# Tuning an antibody against SepF

A phenylalanine on a loop of SepF, a cell division protein from Actinomycetes, was the landmark of this binding site. The starting antibody gathered heavy-chain side chains around its ring, while the light chain reached a neighboring helix.

Target sequence: MSSPVRLPAEQEPYREPAVEPSRTADINRIIFITPKTFNEARSIGENFRDGFPVIINLSFMEHDHARRVVDFASGLIFGLNGSIEKVDNGVFLLSPHNVRVTTEDKQRIAEGFYNQS

Starting heavy and light variable domains: VH: EVQLVQSGAEVKKPGASVKVSCKASGYTTILATIHWVRQAPGQGLEWIGGILPKNGVVKYRQKFQGRVTMTADTSTSTVYMELSSLRSEDTAVYYCARRPLMLILGSDGHKGVVWGQGTLVTVSS VL: DVQVTQSPSSLSASVGDRVTITCRSSQSSPSPFLNAEFSWYLHKPGKAPQLLIYENSKRASGVPDRFSGSGSGTDFTLTISSLQPEDFATYYCMQDELQRQTFGQGTKVEIK

The predicted pose of the binder on its target:
């Protein structure tokens, strides 16, 4: 084993995201979760980490519990370079890095054309 | 287009219970909530509670906690509100209203805010 | 429980008048991400209520632009810039906090 030669001032390049093409989410792979407990928030993280957009409905939680799930989701978004969007009072869309859920798809989900059982 | 059709008027004695139904046509039970709102004679609108039919979770106004039960039958697209221990002040028109889960998403998100025709419940000795 | 106080309880106006109705919540919003949101409804006897304004200030589809909503914190206002004959009705504000709805007591707008 040989030690690598140290080059002058190699800095890891500032971590700019690789330019990846934005892709449209498959509406049938969007996960909808209405958590009753914080244990169900684990499912949000697992699905999001697996590359699925996730819609979380916190609107039937009490405010303090909903706040904790939002804080968890915000940390998840930060760690995985995703995005979070409020789509109604207490309802949020979590999108993975470079994944776009179109306005048309949001409307189809809202109108019940979402086909995931 | 969603329509909500409620059960017919009821006359009840104090201490009885009433169960009002709200049937949706074109309703998608997964992605909308159903709220119950009443209006007593000469009074304003009063929220009773709401249900997400997909999984049966409810929120009730505290005033009605212990007297109201909301349930859903997704196979018939019908939601029920049962109010027990009726009093004369429970005389009112009871409305169901569908609120889409993602009301703010589009220019037409309000299209899913649909009200039933109302059900008169009269509580009298 | 949150209380929502609406003012005035009634008013008389003529066609063409500017009408302002106010709504005050007993409770300010406790979180920037989970803020309570206000709606305005129009209600005529024998008909179901009709949504006018949602998310504090957004007009529902098909609602004329003479209707506007504004406000923040605990104070919210519905303005009708030029009252029309079809606008004589009772108006309700409604606070929505995570599906808990609280209606104001209503404002009856009558022809002078």
């Amino acid at each position: 084993m040989s030690s690598p030669v140290r080059l002058p001032a190699e800095q890891e390049p500032y971590r700019e995201p690789a330019v990846e093409p934005s892709r449209t989410a498959d509406i049938n792979r969007i996960i909808f979760i209405t958590p009753k407990t914080f244990n169900e928030a684990r499912s949000i993280g697992e699905n999001f980490r697996d590359g699925f957009p996730v819609i979380i409905n916190l609107s039937f939680m009490e405010h303090d519990h909903a706040r904790r799930v939002v804080d968890f989701a915000s940390g998840l978004i930060f760690g995985l370079n995703g995005s979070i969007e409020k789509v109604d009072n207490g309802v949020f869309l979590l999108s993975p890095h470079n994944v776009r859920v179109t306005t048309e798809d949001k409307q189809r989900i809202a109108e019940g054309f979402y086909n995931q059982s | 287009e969603v329509q909500l059709v409620q059960s017919g008027a009821e006359v009840k004695k104090p201490g009885a219970s009433v169960k009002v139904s709200c049937k949706a046509s074109g309703y998608t039970t997964i992605l909308a909530t159903i709220h119950w709102v009443r209006q007593a004679p000469g009074q304003g609108l009063e929220w009773i509670g709401g249900i997400l039919p997909k999984n049966g979770v409810v929120k009730y106004r505290q005033k009605f906690q212990g007297r109201v039960t909301m349930t859903a039958d997704t196979s018939t697209s019908t939601v029920y509100m049962e109010l027990s221990s009726l009093r004369s002040e429970d005389t009112a028109v009871y409305y169901c209203a569908r609120r889409p889960l993602m009301l703010i998403l589009g220019s037409d998100g309000h299209k899913g805010v649909v009200w039933g025709q109302g059900t008169l419940v009269t509580v009298s000795s | 429980d949150v209380q929502v106080t609406q003012s005035p309880s009634s008013l008389s106006a003529s066609v063409g008048d500017r009408v302002t109705i106010t709504c005050r919540s007993s409770q300010s919003s406790p979180s920037p991400f989970l803020n309570a949101e206000f709606s305005w409804y129009l209600h005529k006897p024998g008909k179901a209520p009709q949504l006018l304004i949602y998310e504090n200030s957004k007009r529902a589809s098909g609602v004329p632009d003479r209707f506007s909503g504004s406000g923040s914190g605990t104070d919210f206002t519905l303005t009708i810039s030029s009252l029309q004959p079809e606008d004589f009705a009772t108006y309700y504000c409604m606070q929505d906090e995570l599906q808990r709805q609280t209606f104001g007591q209503g404002t009856k707008v009558e022809i002078k």

Numbering runs sequentially along each chain. All structures and binding effects here were computed, and none was tested experimentally.

## 1. Heavy Val57Ile and Leu101Gly

Put simply, heavy Val57Ile with Leu101Gly made predicted binding far weaker than the starting design's. Val57 had rested on target Lys36 and Phe60, and Leu101 on target Phe32, Asn57 and Val91. No reliable pose emerged. Glycine may have left a hydrophobic gap and loosened the loop, though the bulkier isoleucine could also have contributed.

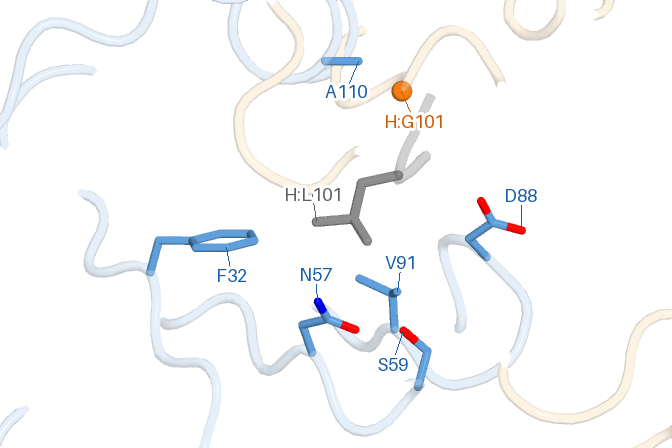
Heavy Leu101Gly overlaid on the earlier pose near target Phe32, Asn57 and Val91, with the old side chain gray, the new orange and target residues blue. Throughout, dashed lines are the polar contacts of just the one model drawn; the text counts only contacts that most of the models share.

## 2. Light Ser31His and Glu97Tyr

The design with light Ser31His and Glu97Tyr was predicted to gain affinity and became the current lead. Both old residues had only grazed the target. His31 now lay against target Arg67 and hydrogen-bonded to Asp71, while Tyr97 packed against and hydrogen-bonded to target His63, which light Pro30 and Leu34 released. Rings bearing polar groups seemed to suit this helix, offering packing and hydrogen bonding together.

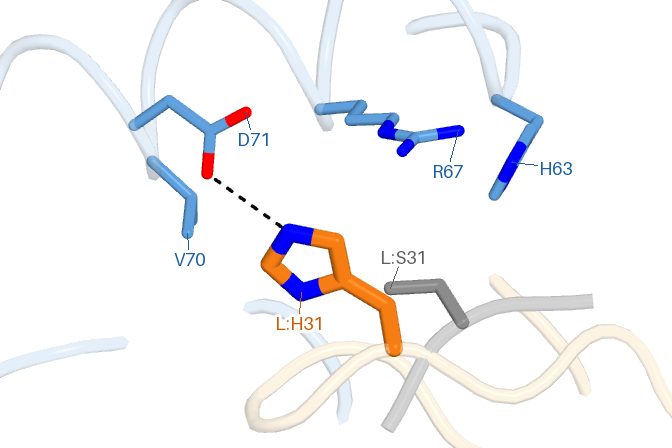
Light Ser31His beside target His63, Arg67, Val70 and Asp71.

## 3. Heavy Met102Glu and light Asn35Gln

Modeled binding after heavy Met102Glu and light Asn35Gln was worse than the current lead's. Met102 had touched target Ile55, Ile109 and Ala110, with a backbone hydrogen bond to Asp88. Glutamate kept only Ala110, suggesting that a charge fitted this greasy patch poorly. Light position 35 merely brushed target Asn89 either way.

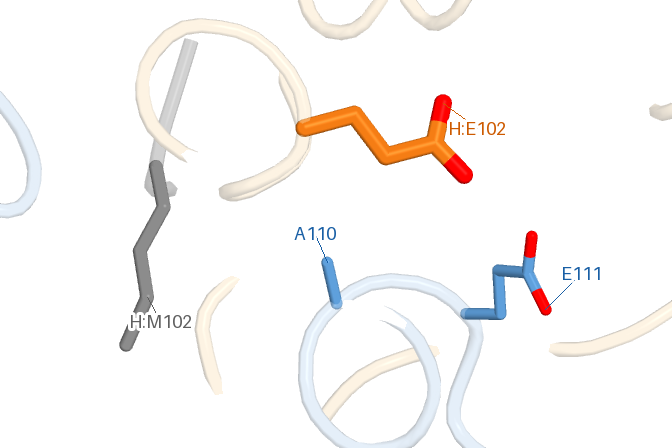
Heavy Met102Glu near target Ala110 and Glu111, with the old binder overlaid on the new pose.

## 4. Heavy Leu105Phe and light Arg100Pro

Heavy Leu105Phe with light Arg100Pro was expected to weaken binding sharply. The complex could not be modeled with confidence. Leu105 had no stable contact in the current lead, whereas Arg100 formed a salt bridge with target Glu62. Proline removed that charge and may have distorted the loop, although phenylalanine's bulk was another possible cause.

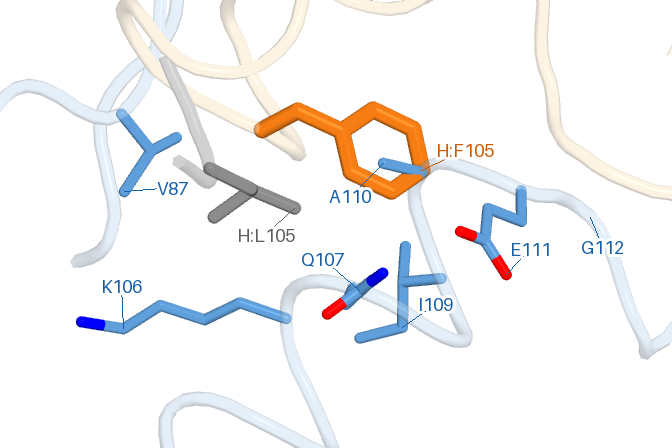
Heavy Leu105Phe overlaid on the earlier pose near target Lys106, Gln107 and Ala110.

## 5. Heavy Met102His and light Tyr97Asn

Once heavy Met102His and light Tyr97Asn were introduced, expected binding fell far below the current lead's. Without a dependable pose, only the old contacts offered clues. Rigid, polar histidine probably could not follow methionine between target Ile55 and Ile109, and asparagine lacked the ring that had lain against target His63.

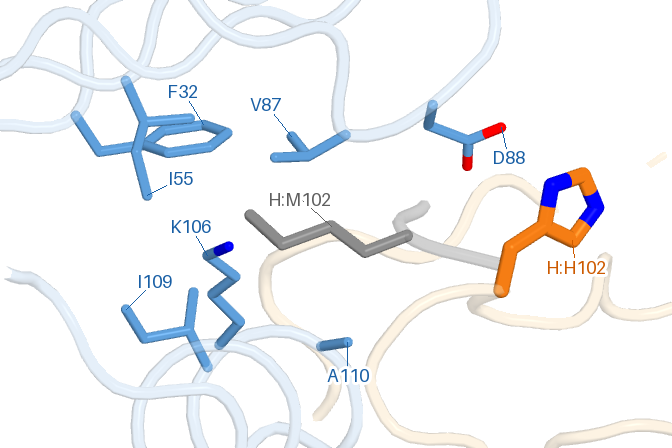
Heavy Met102His overlaid on the earlier pose among target Ile55, Val87, Ile109 and Ala110.

## 6. Light Leu98Ile and Arg100Asn

For light Leu98Ile with Arg100Asn, the computed verdict was an impaired binder. Ile98 preserved contact with target Ser59 and His63 and added Leu58, but Asn100 lost the salt bridge to target Glu62. Heavy Tyr27 also let go of target Glu111. As in design 4, the missing positive charge was a plausible cause.

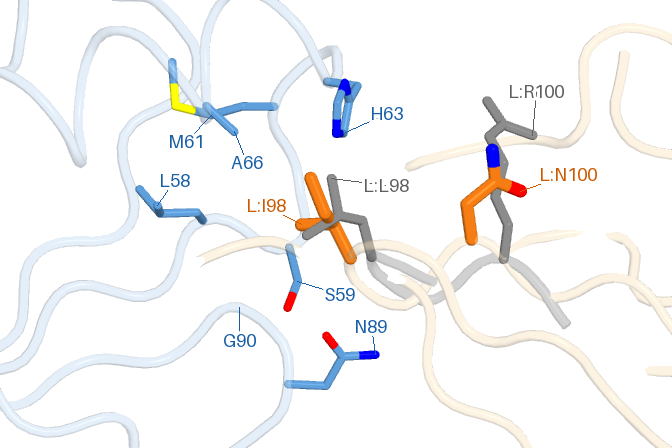
Light Leu98Ile and Arg100Asn with target Leu58, Ser59 and His63.

## 7. Heavy Met102Glu and Leu105Gly

In short, heavy Met102Glu with Leu105Gly was predicted to make the antibody stick far less tightly. Glu102 gave up methionine's contacts and only skimmed target Val87, while position 105 still had no steady partner. The drop exceeded that of design 3, so glycine's flexibility may have compounded a misplaced charge.

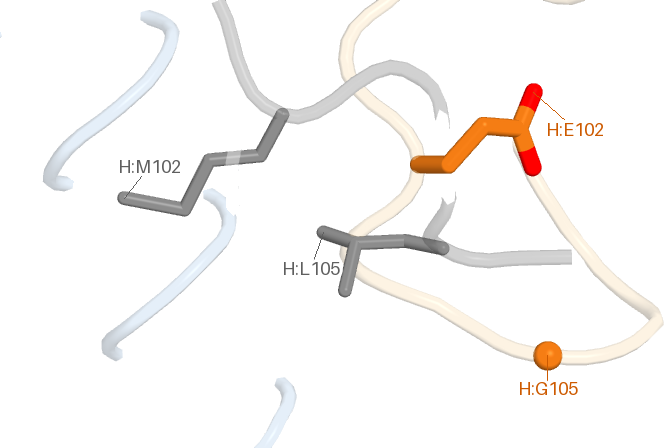
Heavy Met102Glu and Leu105Gly, with the old binder overlaid on the new pose and no target residue close enough to draw.

## 8. Heavy Leu101Asp and Leu105Tyr

The design with heavy Leu101Asp and Leu105Tyr was predicted to lose a great deal of affinity. Leu101 had leaned on target Phe32, but neither new residue held the target. The pose shifted, and heavy Thr33 left target Phe60. Together with design 1, this suggested that position 101 needed a hydrophobic side chain, although neither design isolated it.

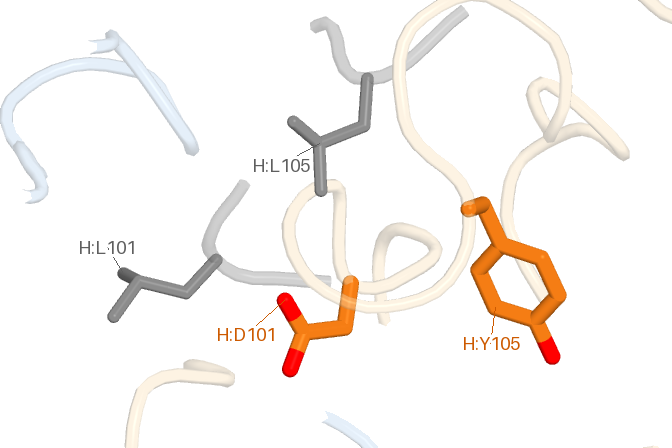
Heavy Leu101Asp and Leu105Tyr, with the old binder overlaid on the new pose and no target residue within drawing range.

## 9. Heavy Thr29Lys and Leu52Tyr

Predicted binding after heavy Thr29Lys and Leu52Tyr was poorer than the current lead's. Thr29 had sat against target Glu111 and Gly112, whereas the longer lysine made only glancing contact with the target's tail. Tyr52 still met target Phe60, but heavy Thr33 lost that ring and heavy Lys59 lost its hydrogen bond to target Met61. Tyrosine may have crowded its neighbors.

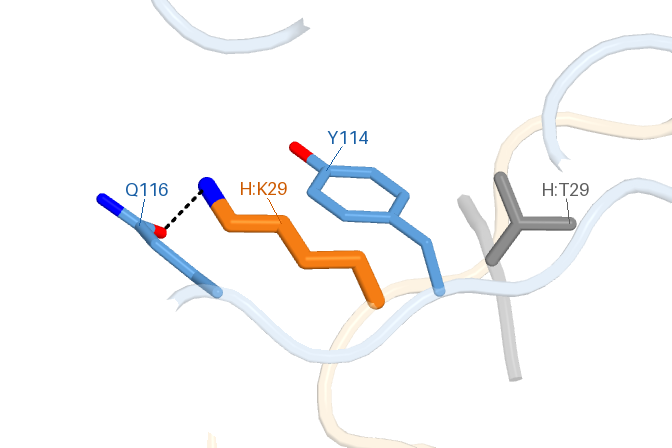
Heavy Thr29Lys near target Tyr114 and Gln116, with the old binder overlaid on the new pose.

## 10. Light Glu37Asp and Gln99Gly

Light Glu37Asp with Gln99Gly was expected to improve binding, and both changes joined the current lead. The shorter Asp37 kept the salt bridge to target Lys86 and added a hydrogen bond to Asn89, despite approaching the target's negative Asp88. Gly99 surrendered a hydrogen bond to target Ser59, but the backbone of light Leu98 gained bonds to target Phe60 and Asn89. Glycine perhaps let that loop settle differently.

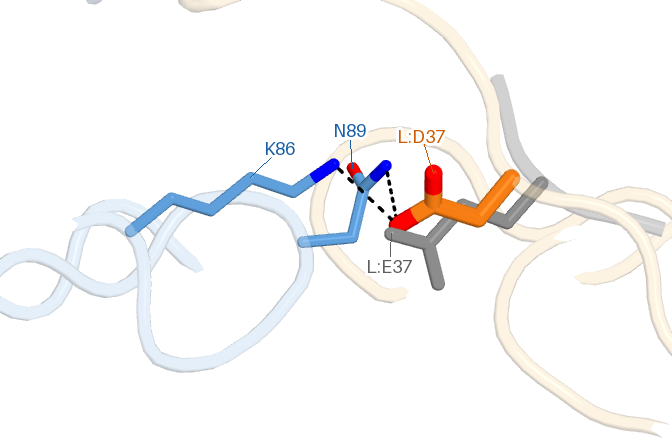
Light Glu37Asp beside target Lys86 and Asn89.

## 11. Heavy His35Val and light Asp96Glu

With heavy His35Val and light Asp96Glu in place, expected binding rose, making this the current lead. Val35 lost histidine's contact with target Phe60. Glu96 kept a backbone hydrogen bond to target Asn89 but brought like charge near Asp88. These contacts did not explain the gain. It may have arisen nearby, where light Leu98 picked up target Leu58 and His63, and heavy Lys59 regained a hydrogen bond to target Ser59.

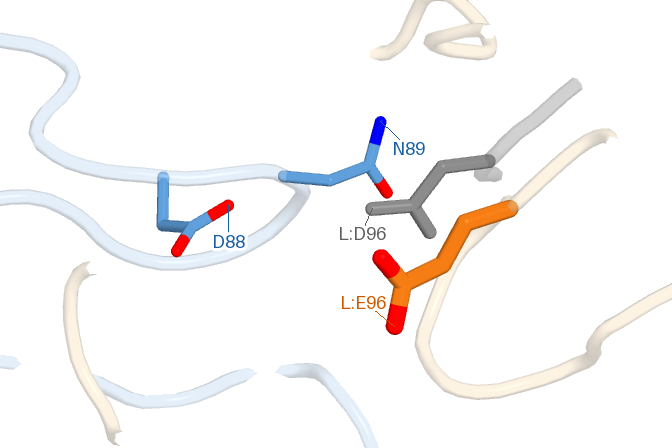
Light Asp96Glu beside target Asp88 and Asn89.

## 12. Heavy Ser107Arg and His110Met

For heavy Ser107Arg with His110Met, the predicted verdict was a roughly equivalent binder, so the current lead stayed. Neither old residue had a lasting contact. Both replacements reached target Glu111, arginine through a salt bridge and methionine through packing. The cost of ordering long side chains and displacing water may have canceled any benefit.

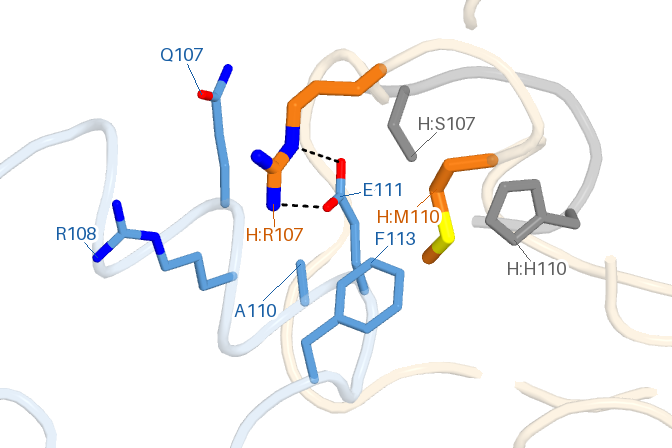
Heavy Ser107Arg and His110Met near target Arg108, Glu111 and Phe113.

## 13. Heavy Thr33Gly and Leu103Ile

Simply put, heavy Thr33Gly with Leu103Ile loosened the modeled grip. Glycine removed the packing against target Phe60, and Ile103 lost the backbone hydrogen bond to target Asp88. Isoleucine's branch near the main chain may have disfavored the required geometry. Either loss could have mattered.

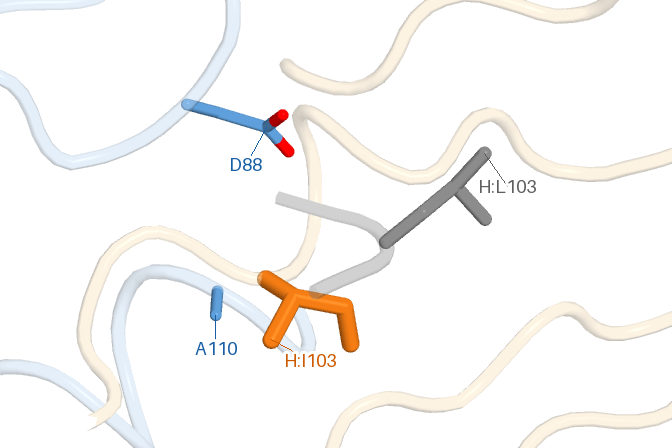
Heavy Leu103Ile near target Asp88 and Ala110.

## 14. Heavy Thr29Ser and light Phe33Leu

The design with heavy Thr29Ser and light Phe33Leu was predicted to keep about the same affinity and did not replace the current lead. Ser29 traded packing against target Gly112 for a hydrogen bond to the backbone of target Ile109. Leu33 retained target Val70 and Phe92 but lost Ile84, suggesting that a smaller hydrophobic residue could do much of the ring's work.

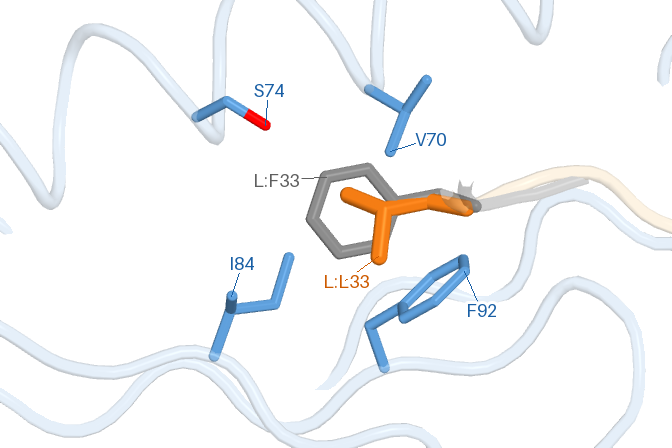
Light Phe33Leu among target Val70, Ser74, Ile84 and Phe92.

## What SepF wanted from a binder

Design 11 was the best overall, with a confidently modeled interface and predicted binding far better than at the start. It carried heavy His35Val and light Ser31His, Glu37Asp, Asp96Glu, Glu97Tyr and Gln99Gly.

Final sequences: VH: EVQLVQSGAEVKKPGASVKVSCKASGYTTILATIVWVRQAPGQGLEWIGGILPKNGVVKYRQKFQGRVTMTADTSTSTVYMELSSLRSEDTAVYYCARRPLMLILGSDGHKGVVWGQGTLVTVSS VL: DVQVTQSPSSLSASVGDRVTITCRSSQSSPHPFLNADFSWYLHKPGKAPQLLIYENSKRASGVPDRFSGSGSGTDFTLTISSLQPEDFATYYCMQEYLGRQTFGQGTKVEIK

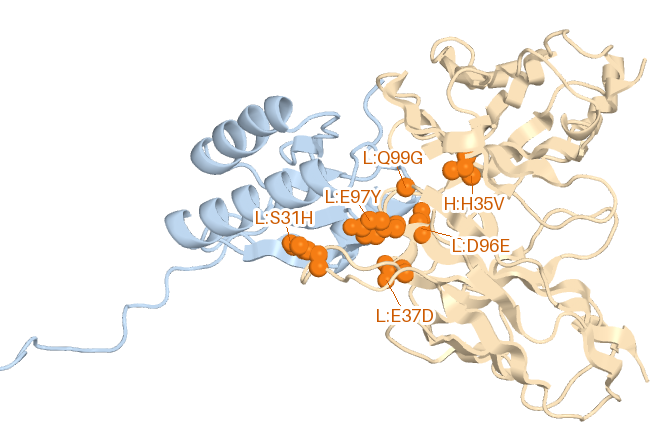
The final complex, with the target pale blue, the antibody pale orange and side chains that differ from the start as orange spheres.

Because changes came in pairs, preferences at single positions remained inferences. On the heavy chain, the predictions favored hydrophobic Leu101 and Met102 against the target patch around Phe32, Val87 and Ile109. They also favored keeping Thr33, Leu52, Val57 and Lys59 around target Phe60, and Leu103's backbone bond to target Asp88.

On the light chain, they favored polar rings at 31 and 97 for the target helix, a hydrophobic residue at 33, and positive Arg100 opposite target Glu62. A short acid at 37, facing target Lys86 and Asn89, did well alongside glycine at 99.

The predictions argued against charged or polar replacements at heavy 101 and 102, glycine at heavy 33 or 101, extra bulk around target Phe60, and giving up the salt bridge to target Glu62.